Antibody Fv variants against a bacterial phosphoenolpyruvate–glycerone phosphotransferase

The binder, an antibody Fv, covered a surface of bacterial phosphoenolpyruvate–glycerone phosphotransferase formed by helices and their adjoining loops. Exposed leucine, methionine and phenylalanine side chains made a hydrophobic patch there, bordered by acidic residues and by stretches of backbone available for hydrogen bonding. All structures and binding effects described here were computed, not measured.

Target sequence: MTESHAEAAAQTLRTDLVGIVVVSHSRPLARAAVELASEMVQADSRPTIRIAAGLDEHTLGTDAAAVSSAVEELSGCPGILVLVDLGSSILSAEMAGEFLGPEVSAKMRISPAPLVEGLLVAAITASTGVDLEAVASEAARALEPKQKQIG

Starting design: VH: QVQLQQSGPRLVRPSQTLSLTCAISGDSGIGGFSVDSWIRQSPSRGLEWLGRTVSKHPSNNKYAVSVESRITVNPDTSRNQFTLQLNSVTPEDTALYYCARLGQFPNDGVVLDYWGQGTLVTVSS VL: QSALTQPASVSGSPGQSITISCTGTSSDIGRYDVVHWYQQHPDKAPKVLLYENSYRASGVSSRFSGSKSGNTASLTISGLQAEDQADYHCQSLLGLLVYVFGGGTKLTVL

Predicted starting complex, target first:
């Protein structure tokens, strides 16, 4: 109860920056990922990030209505990047797009980036004021440094 | 508990419009959204999805190509109902008609979970 | 019109295992990678049996299992029982929230 109100009430909507929606099967996982990413960006330049995770606080799954509501809340942003925690949830996020009007759904993009690394890169990139294409492109490359180190 | 109750005529003459209503009770919803479909079943074609409406965004309605020129699905969210209208029916439209609402299962399961009781509609002169 | 292809009927004896196939195309199963299975007893509406290829709906026995390879999904029932006699329907997507069913398979338990 208080968690969802606190998240919405605590975050100022930044309509000048690309917005980010975090979709996850696990609400605690999504919350922790957003906290980590937020630490990497100063508060006065931080993009707006919304969470659509779990069917409730304790039930794993993706809630398509919650995804569409989170995207709708960011409809004033110049673009909306959607990150997912597992590949199996991509179809659910795409179905959530069918709940939206055509104007809002045209502004959203579902990213293939891994959730944690993609969110960090997306938040930092969005904080510079670049457009959705640039944010999505950088997020998609989030795994490259680790891959080079592992070999 | 979500329950779907169907109503409408069981006999329709050729060239007329088939109209069915599905009323939903016990609805806890999916965050204020619903995706509601009509499906029919006949011995020759099995289950056949006809179309669906999305609450709050009826402009996103989709219909099966086989009936898209004759079908309308209309939501009535104020009465928690939705309707099927199928125009210009022929005997080939004789079938058992179901309404269904999309449900959510763990692990991204988005399936036709709630079904009405079925209405056998006969189209004959 | 791209109905999914299922055998019209399958039979087996109590205790045996049977498999029902569901074949689509690159435009449905192959594109969306999603198959759901419904069980329908006489005079009843279909009921979700398996979803997302292999997950069982609540209360469904572990005797029911599912798999998918390429454009073909399979429903396997092990330890066949008399109450398994029913119609079985597979379902996939033609688009986002746009559905297609197979023709249905009548399972007879001998």
């Amino acid at each position: 109860m208080t968690e969802s109100h606190a998240e919405a009430a605590a975050q100022t909507l930044r309509t000048d920056l690309v917005g980010i929606v975090v979709v996850s099967h696990s609400r605690p996982l999504a919350r922790a990922a957003v906290e980590l990413a937020s630490e990497m960006v100063q508060a006065d330049s931080r993009p707006t990030i919304r969470i659509a995770a779990g069917l409730d606080e304790h039930t794993l799954g993706t809630d398509a209505a919650a995804v569409s509501s989170a995207v709708e809340e960011l409809s004033g942003c110049p673009g909306i990047l959607v990150l997912v925690d597992l590949g199996s949830s991509i179809l659910s996020a795409e179905m959530a797009g069918e709940f939206l009007g055509p104007e809002v759904s045209a502004k959203m993009r579902i990213s293939p980036a891994p959730l944690v690394e993609g969110l960090l890169v997306a938040a930092i990139t969005a904080s510079t004021g670049v457009d959705l294409e640039a944010v999505a492109s950088e997020a998609a490359r989030a795994l490259e440094p680790k891959q080079k180190q592992i070999g | 508990q979500v329950q779907l109750q169907q109503s409408g005529p069981r006999l329709v003459r050729p060239s007329q419009t088939l109209s069915l209503t599905c009323a939903i009770s016990g609805d806890s919803g999916i965050g204020g959204f619903s995706v509601d479909s009509w499906i029919r079943q006949s011995p020759s074609r099995g289950l056949e999805w006809l179309g669906r409406t999305v609450s709050k965004h009826p402009s996103n309605n989709k219909y099966a190509v086989s009936v898209e020129s004759r079908i309308t699905v209309n939501p009535d969210t104020s009465r928690n109902q939705f309707t099927l209208q199928l125009n210009s029916v022929t005997p080939e439209d004789t079938a058992l008609y179901y309404c269904a609402r999309l449900g959510q299962f763990p692990n991204d399961g988005v399936v036709l979970d709630y079904w009405g009781q079925g209405t056998l509609v006969t189209v004959s002169s | 019109q791209s109905a999914l292809t299922q055998p019209a009927s399958v039979s087996g004896s109590p205790g045996q295992s049977i498999t029902i196939s569901c074949t689509g195309t690159s435009s449905d199963i192959g594109r969306y990678d999603v198959v759901h299975w419904y069980q329908q007893h006489p005079d009843k509406a279909p009921k979700v049996l398996l979803y997302e290829n292999s997950y069982r709906a609540s209360g469904v026995s572990s005797r029911f299992s599912g798999s998918k390879s390429g454009n073909t999904a399979s429903l396997t029932i092990s330890g066949l029982q008399a109450e398994d006699q029913a119609d079985y329907h597979c379902q996939s997507l033609l688009g986002l929230l746009v559905y297609v069913f197979g023709g249905g398979t009548k399972l007879t338990v001998l």

Residues were numbered sequentially along each chain, not by an antibody scheme. In the starting design, heavy F33, V35, V54 and H57 gathered around target F99, while heavy V110 and light L97 lay against target M95. Heavy R52 formed a salt bridge with target E98, and heavy D108 hydrogen-bonded to target H25, T62 and S88. Each variant carried one mutation and was compared with its parent, the best design at that point.

The heavy N60S mutation gave poorer predicted binding. In the parent, this CDR-H2 asparagine hydrogen-bonded to the backbone of target E98 and L100, where a helix gave way to a loop. The shorter serine may have been unable to reach that backbone, but the variant could not be placed reliably on the target, so its contacts were unknown.

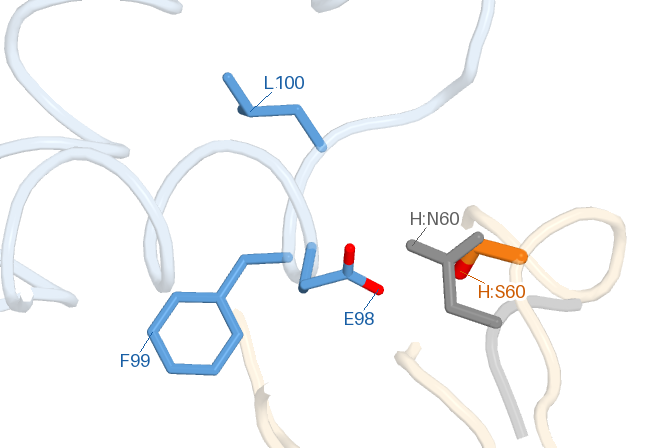
Heavy N60S beside target E98, F99 and L100, with the old side chain in gray, the new one in orange and target residues in blue. Dashes in these pictures mark polar contacts in a single prediction; the text goes by what most predictions agree on, which may be fewer bonds.

The heavy N60A variant was expected to bind more weakly than the parent, which was still the starting design. Its binding geometry was also uncertain. Alanine has no polar side-chain group, so loss of the asparagine's hydrogen bonds to the target backbone was the likely cause.

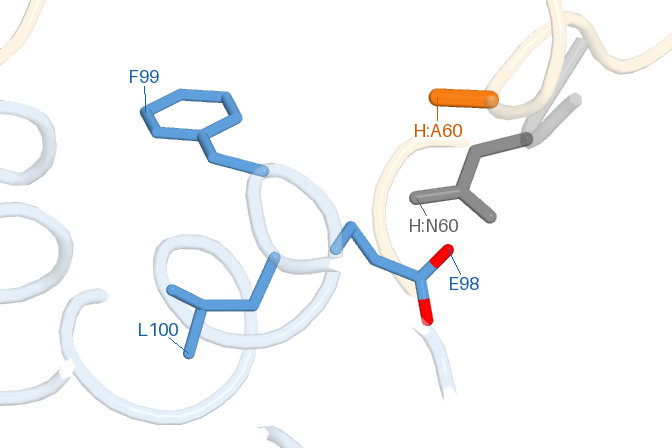
Heavy N60A, overlaid on the parent's pose, with target E98, F99 and L100.

The modelled effect of heavy Q104K was improved target engagement. The CDR-H3 glutamine had only grazed target T62, whereas lysine lay against target D63 and formed a salt bridge with it. Elsewhere, heavy H57 gained contact with target G101, and heavy K62 paired with target E98. A long, positively charged side chain appeared to suit this acidic edge of the site, and the variant became the parent.

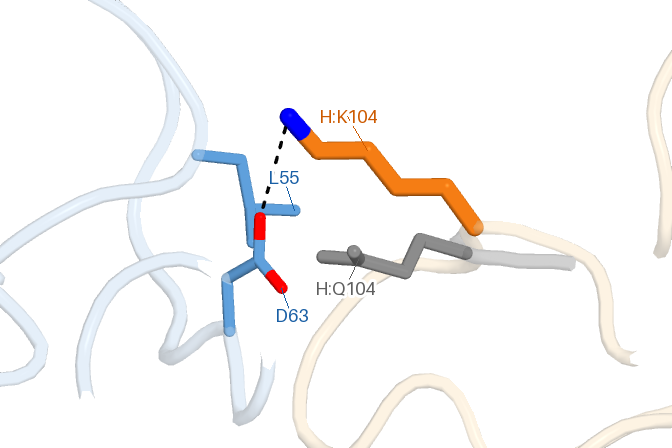
Heavy Q104K, with the two binders superposed near target L55 and D63.

In the calculations, heavy N60M was predicted to weaken binding, and it was not kept. No dependable model of the complex emerged. Methionine has ample length but cannot reproduce the amide's hydrogen bonds to the backbone of target E98 and L100. Together with serine and alanine, it suggested that this position needed both reach and hydrogen-bonding ability.

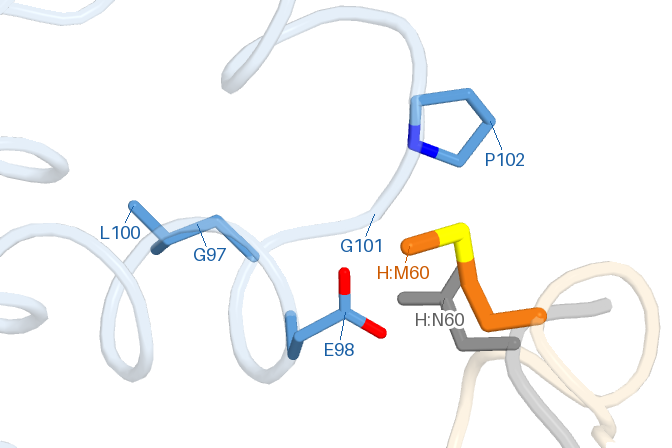
Heavy N60M near target G97, E98, L100, G101 and P102.

Light L93Y made the Fv a worse predicted binder and was set aside. The parent's CDR-L3 leucine made only marginal contact with target M95. A rigid, bulkier tyrosine may have been hard to accommodate, although the variant's placement was too uncertain to show this.

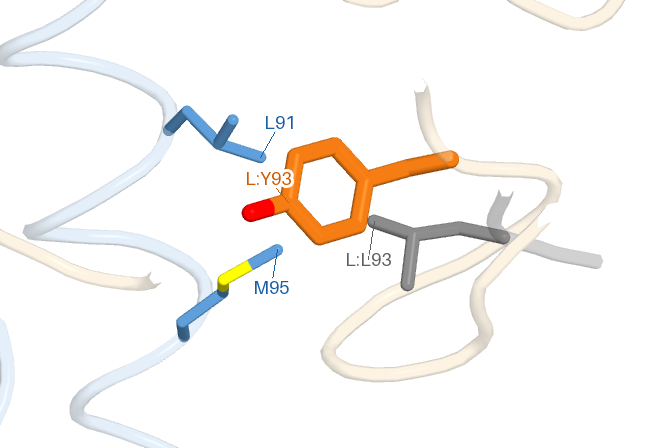
Light L93Y beside target L91 and M95.

For heavy V110L, the net result was improved predicted binding. The CDR-H3 valine had rested against target M95, while leucine only brushed target A64 and F99, so the residue's own contacts did not explain the gain. Nearby heavy D108, however, acquired a hydrogen bond to the backbone of target A64 and settled against target D63, despite their like charges. The larger side chain may have helped by changing how the loop sat. The mutation was carried forward.

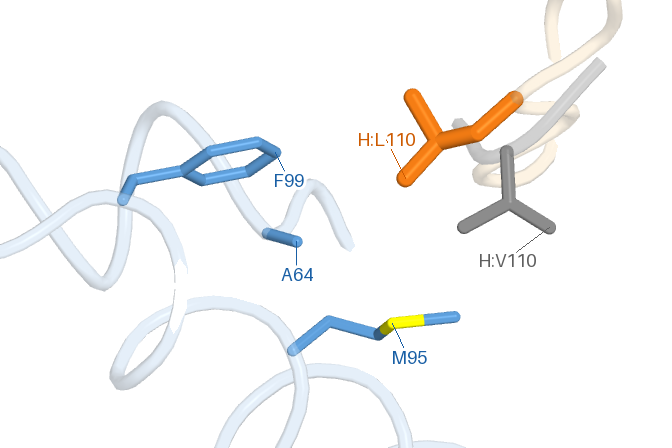
Heavy V110L with target A64, M95 and F99.

The heavy F33V variant was expected to bind more strongly than its parent. Both side chains contacted target F99 from CDR-H1, but in the variant heavy K104 also reached target A65 and light Y32 reached target L91. The smaller valine may have preserved the hydrophobic contact while letting other loops approach more closely. This variant became the parent.

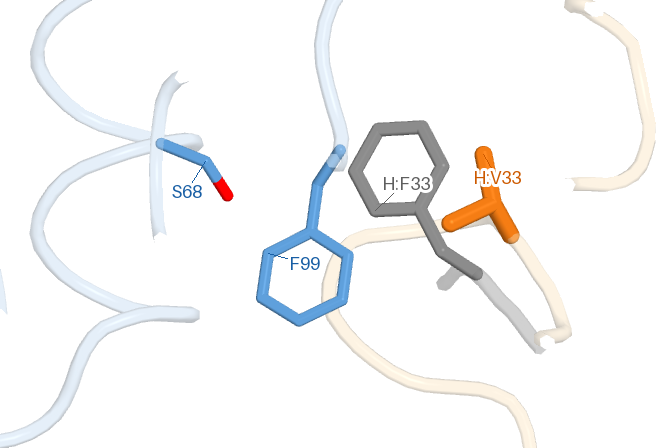
Heavy F33V next to target S68 and F99.

With heavy G31F, modelled target engagement was reduced. The CDR-H1 glycine had lain at the fringe of target A65 and S68. Phenylalanine pressed against target A65, and heavy L102 gained contact with target F99, so the contacts alone did not account for the decline. The loop may have depended on glycine's small size or backbone freedom. The parent was retained.

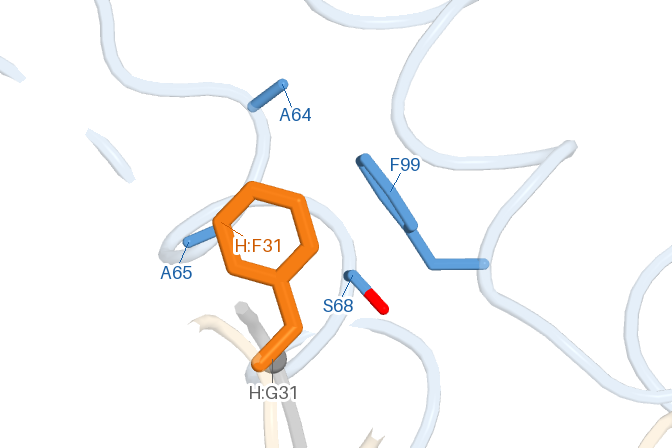
Heavy G31F among target A64, A65, S68 and F99.

Heavy D108G was predicted to weaken binding and was not adopted. In the parent, this CDR-H3 aspartate nestled against target T62, D63 and A64. It hydrogen-bonded to target T62, S92 and the backbone of A64, and its own backbone bonded to that of T62. Glycine kept only glancing contact with target L55 and T62. Heavy N107 also lost its bond to the target T62 backbone, and heavy K104 its contact with target A65. This network apparently outweighed any repulsion between the aspartate and target D63.

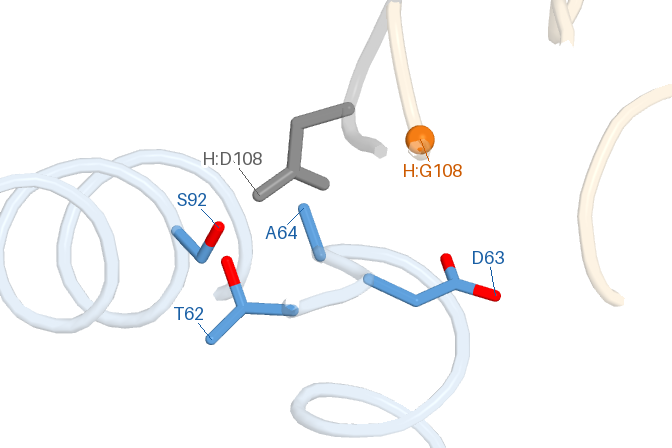
Heavy D108G with target T62, D63, A64 and S92.

Light L96V made the Fv bind the target better in the predictions. From CDR-L3, valine contacted the same target residues as leucine had: E94, M95 and E98. The differences lay elsewhere, as heavy D108 gained contact with target M95 and light L93 shifted from target M95 to L91. A more compact hydrophobic side chain may have let its neighbours fit the helix better. The variant became the parent.

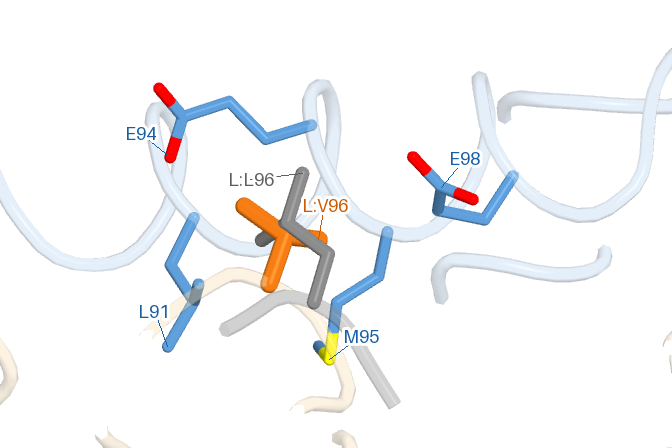
Light L96V alongside target L91, E94, M95 and E98.

The outcome for heavy N107Q was much poorer predicted binding, and the parent stood. The CDR-H3 asparagine had hydrogen-bonded to the backbone of target T62, whereas glutamine bonded to that of target L60. Adjacent heavy D108 lost its backbone pairing with target T62 and its contacts with target A64 and M95. Although the amide was conserved, an extra methylene seemed enough to put the loop out of register.

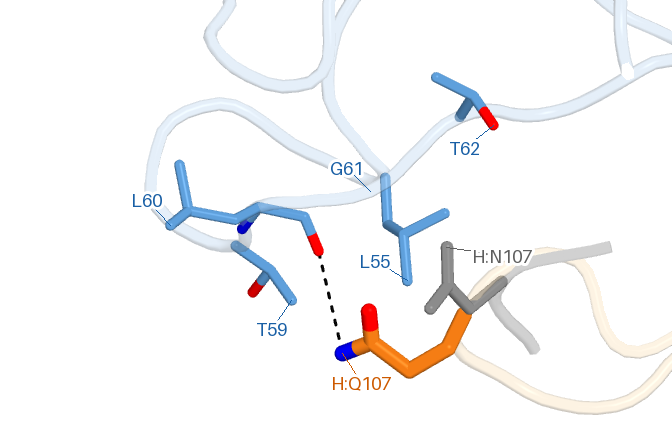
Heavy N107Q near target L55, T59, L60, G61 and T62.

The light L93F variant was expected to bind far more weakly than the parent and was dropped. Leucine had sat against target L91, but phenylalanine gave up that contact and only skimmed target M95. Contacts of heavy D108 with target M95 and of light L97 with target F99 also disappeared. Taken with the tyrosine variant, this suggested that an aromatic ring fitted poorly here, with or without a hydroxyl.

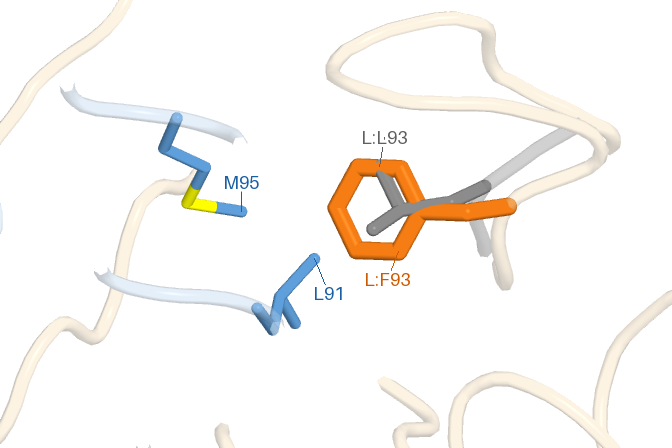
Light L93F beside target L91 and M95.

The effect of light V96H was a large reduction in modelled engagement, so valine was kept. Histidine contacted and hydrogen-bonded to target E98 but lacked valine's contacts with target E94 and M95. Heavy D108 again parted from target M95, and light L97 from target F99. The added polar bond apparently could not compensate for the lost nonpolar fit along the helix.

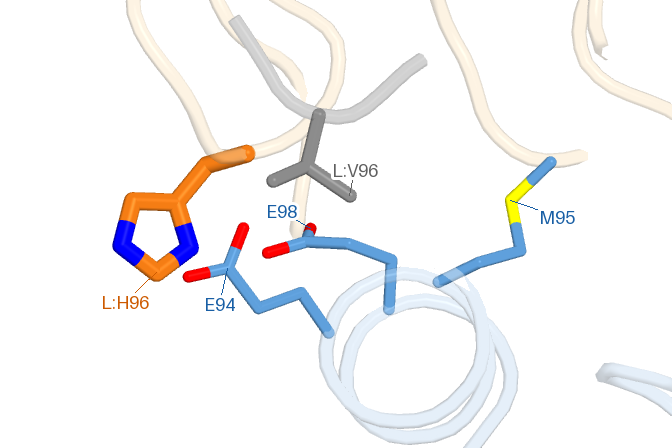
Light V96H with target E94, M95 and E98.

The calculations predicted that heavy D108E would weaken binding, and it was not carried forward. Glutamate hydrogen-bonded to target H25 and T62 and lay against target G61 and T62, but it lacked the aspartate's bonds to target S92 and the A64 backbone. Heavy N107 lost its bond to target T62, and light L97 its contact with target F99. As with glycine, the network was disturbed, which suggested that aspartate's precise reach mattered and that charge alone was insufficient.

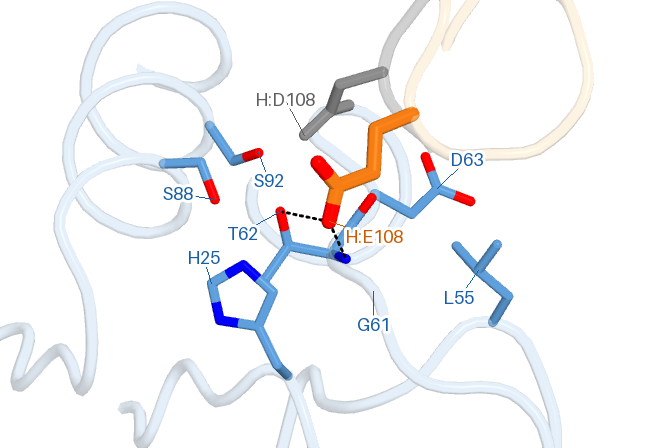
Heavy D108E among target H25, G61, T62, D63, S88 and S92.

Light V96G made the Fv a far worse predicted binder and was discarded. Glycine made no persistent contact where valine had spanned target E94, M95 and E98. Light Y32 and L97 picked up contacts with target E94, but hydrogen bonds from heavy H57 to the target G101 backbone and from heavy D108 to target T62 were lost. Given the leucine and histidine results, a small hydrophobic side chain here seemed to help seat both chains.

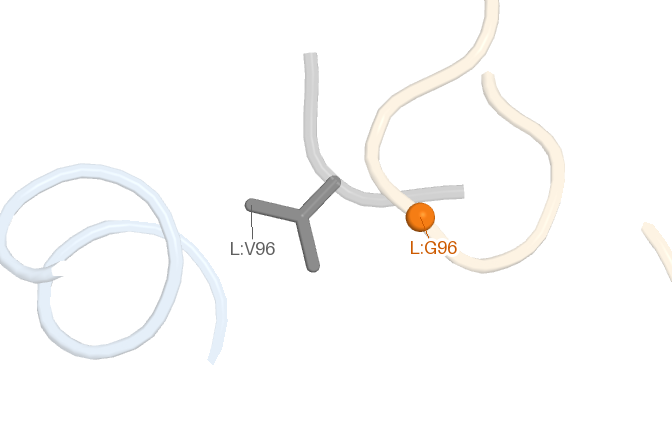
Light V96G in the superposed binders, with no target residue near enough to be drawn.

Heavy R52H resulted in poorer predicted binding, leaving the parent unchanged. The CDR-H2 arginine had formed a salt bridge with target E98, while histidine had no lasting contact with the target. Light L97 also lost contact with target F99. Being shorter and mostly uncharged at neutral pH, histidine was presumably a poor partner for the glutamate.

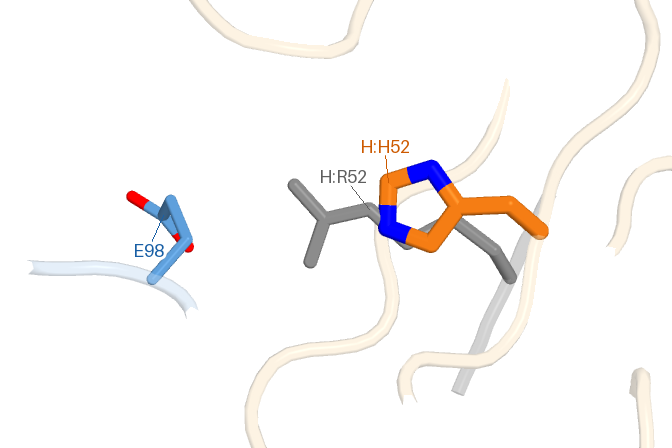
Heavy R52H near target E98.

The heavy L110G variant was expected to bind much more weakly and was not retained. In this parent, the leucine rested against target M95, whereas glycine maintained no target contact. The salt bridge from heavy K104 to target D63 was lost, as were the bonds from heavy N107 and D108 to the target T62 backbone. The order of leucine over valine, and over glycine, suggested that hydrophobic bulk here supported the binding conformation of CDR-H3.

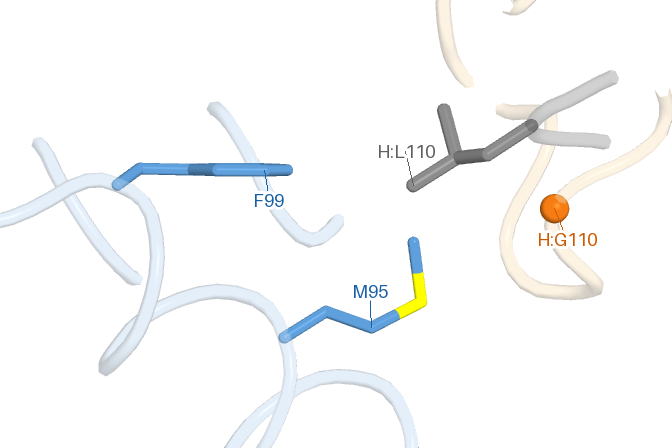
Heavy L110G with target M95 and F99.

The best design in the series combined heavy F33V, Q104K and V110L with light L96V. Its predicted binding was far better than that of the starting design, and its interface was modelled with confidence.

Final design: VH: QVQLQQSGPRLVRPSQTLSLTCAISGDSGIGGVSVDSWIRQSPSRGLEWLGRTVSKHPSNNKYAVSVESRITVNPDTSRNQFTLQLNSVTPEDTALYYCARLGKFPNDGLVLDYWGQGTLVTVSS VL: QSALTQPASVSGSPGQSITISCTGTSSDIGRYDVVHWYQQHPDKAPKVLLYENSYRASGVSSRFSGSKSGNTASLTISGLQAEDQADYHCQSLLGVLVYVFGGGTKLTVL

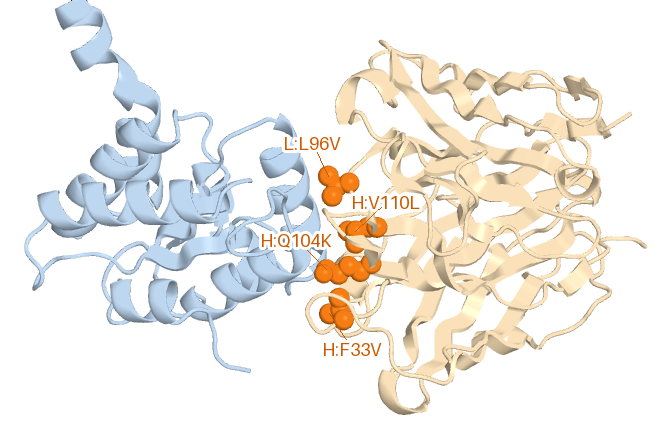
The whole final complex, with the target in pale blue, the binder in pale orange and the side chains that differ from the start as orange spheres.

Overall, the predictions favored aliphatic side chains over the target's hydrophobic patch, with closely fitted polar groups around it. Heavy I30, V33 and V35 and light L97 covered target F99, heavy L110 and light V96 and L97 covered target M95, and light L93 joined light Y32 on target L91. Size mattered, with valine preferred at heavy 33 and light 96 and leucine at heavy 110 and light 93. Long, positively charged side chains at heavy 52 and 104 suited target E98 and D63, respectively. Heavy H57 and N60 bonded to the target backbone from E98 to G101, while heavy N107 and D108 engaged the target loop around T62.

The predictions disfavored aromatic rings at heavy 31 and 33 and light 93, histidine at heavy 52 or light 96, and glycine at heavy 108, heavy 110 or light 96. They also weighed against removing the amide of heavy N60 or lengthening heavy N107 or D108, where even chemically conservative mutations weakened modelled binding.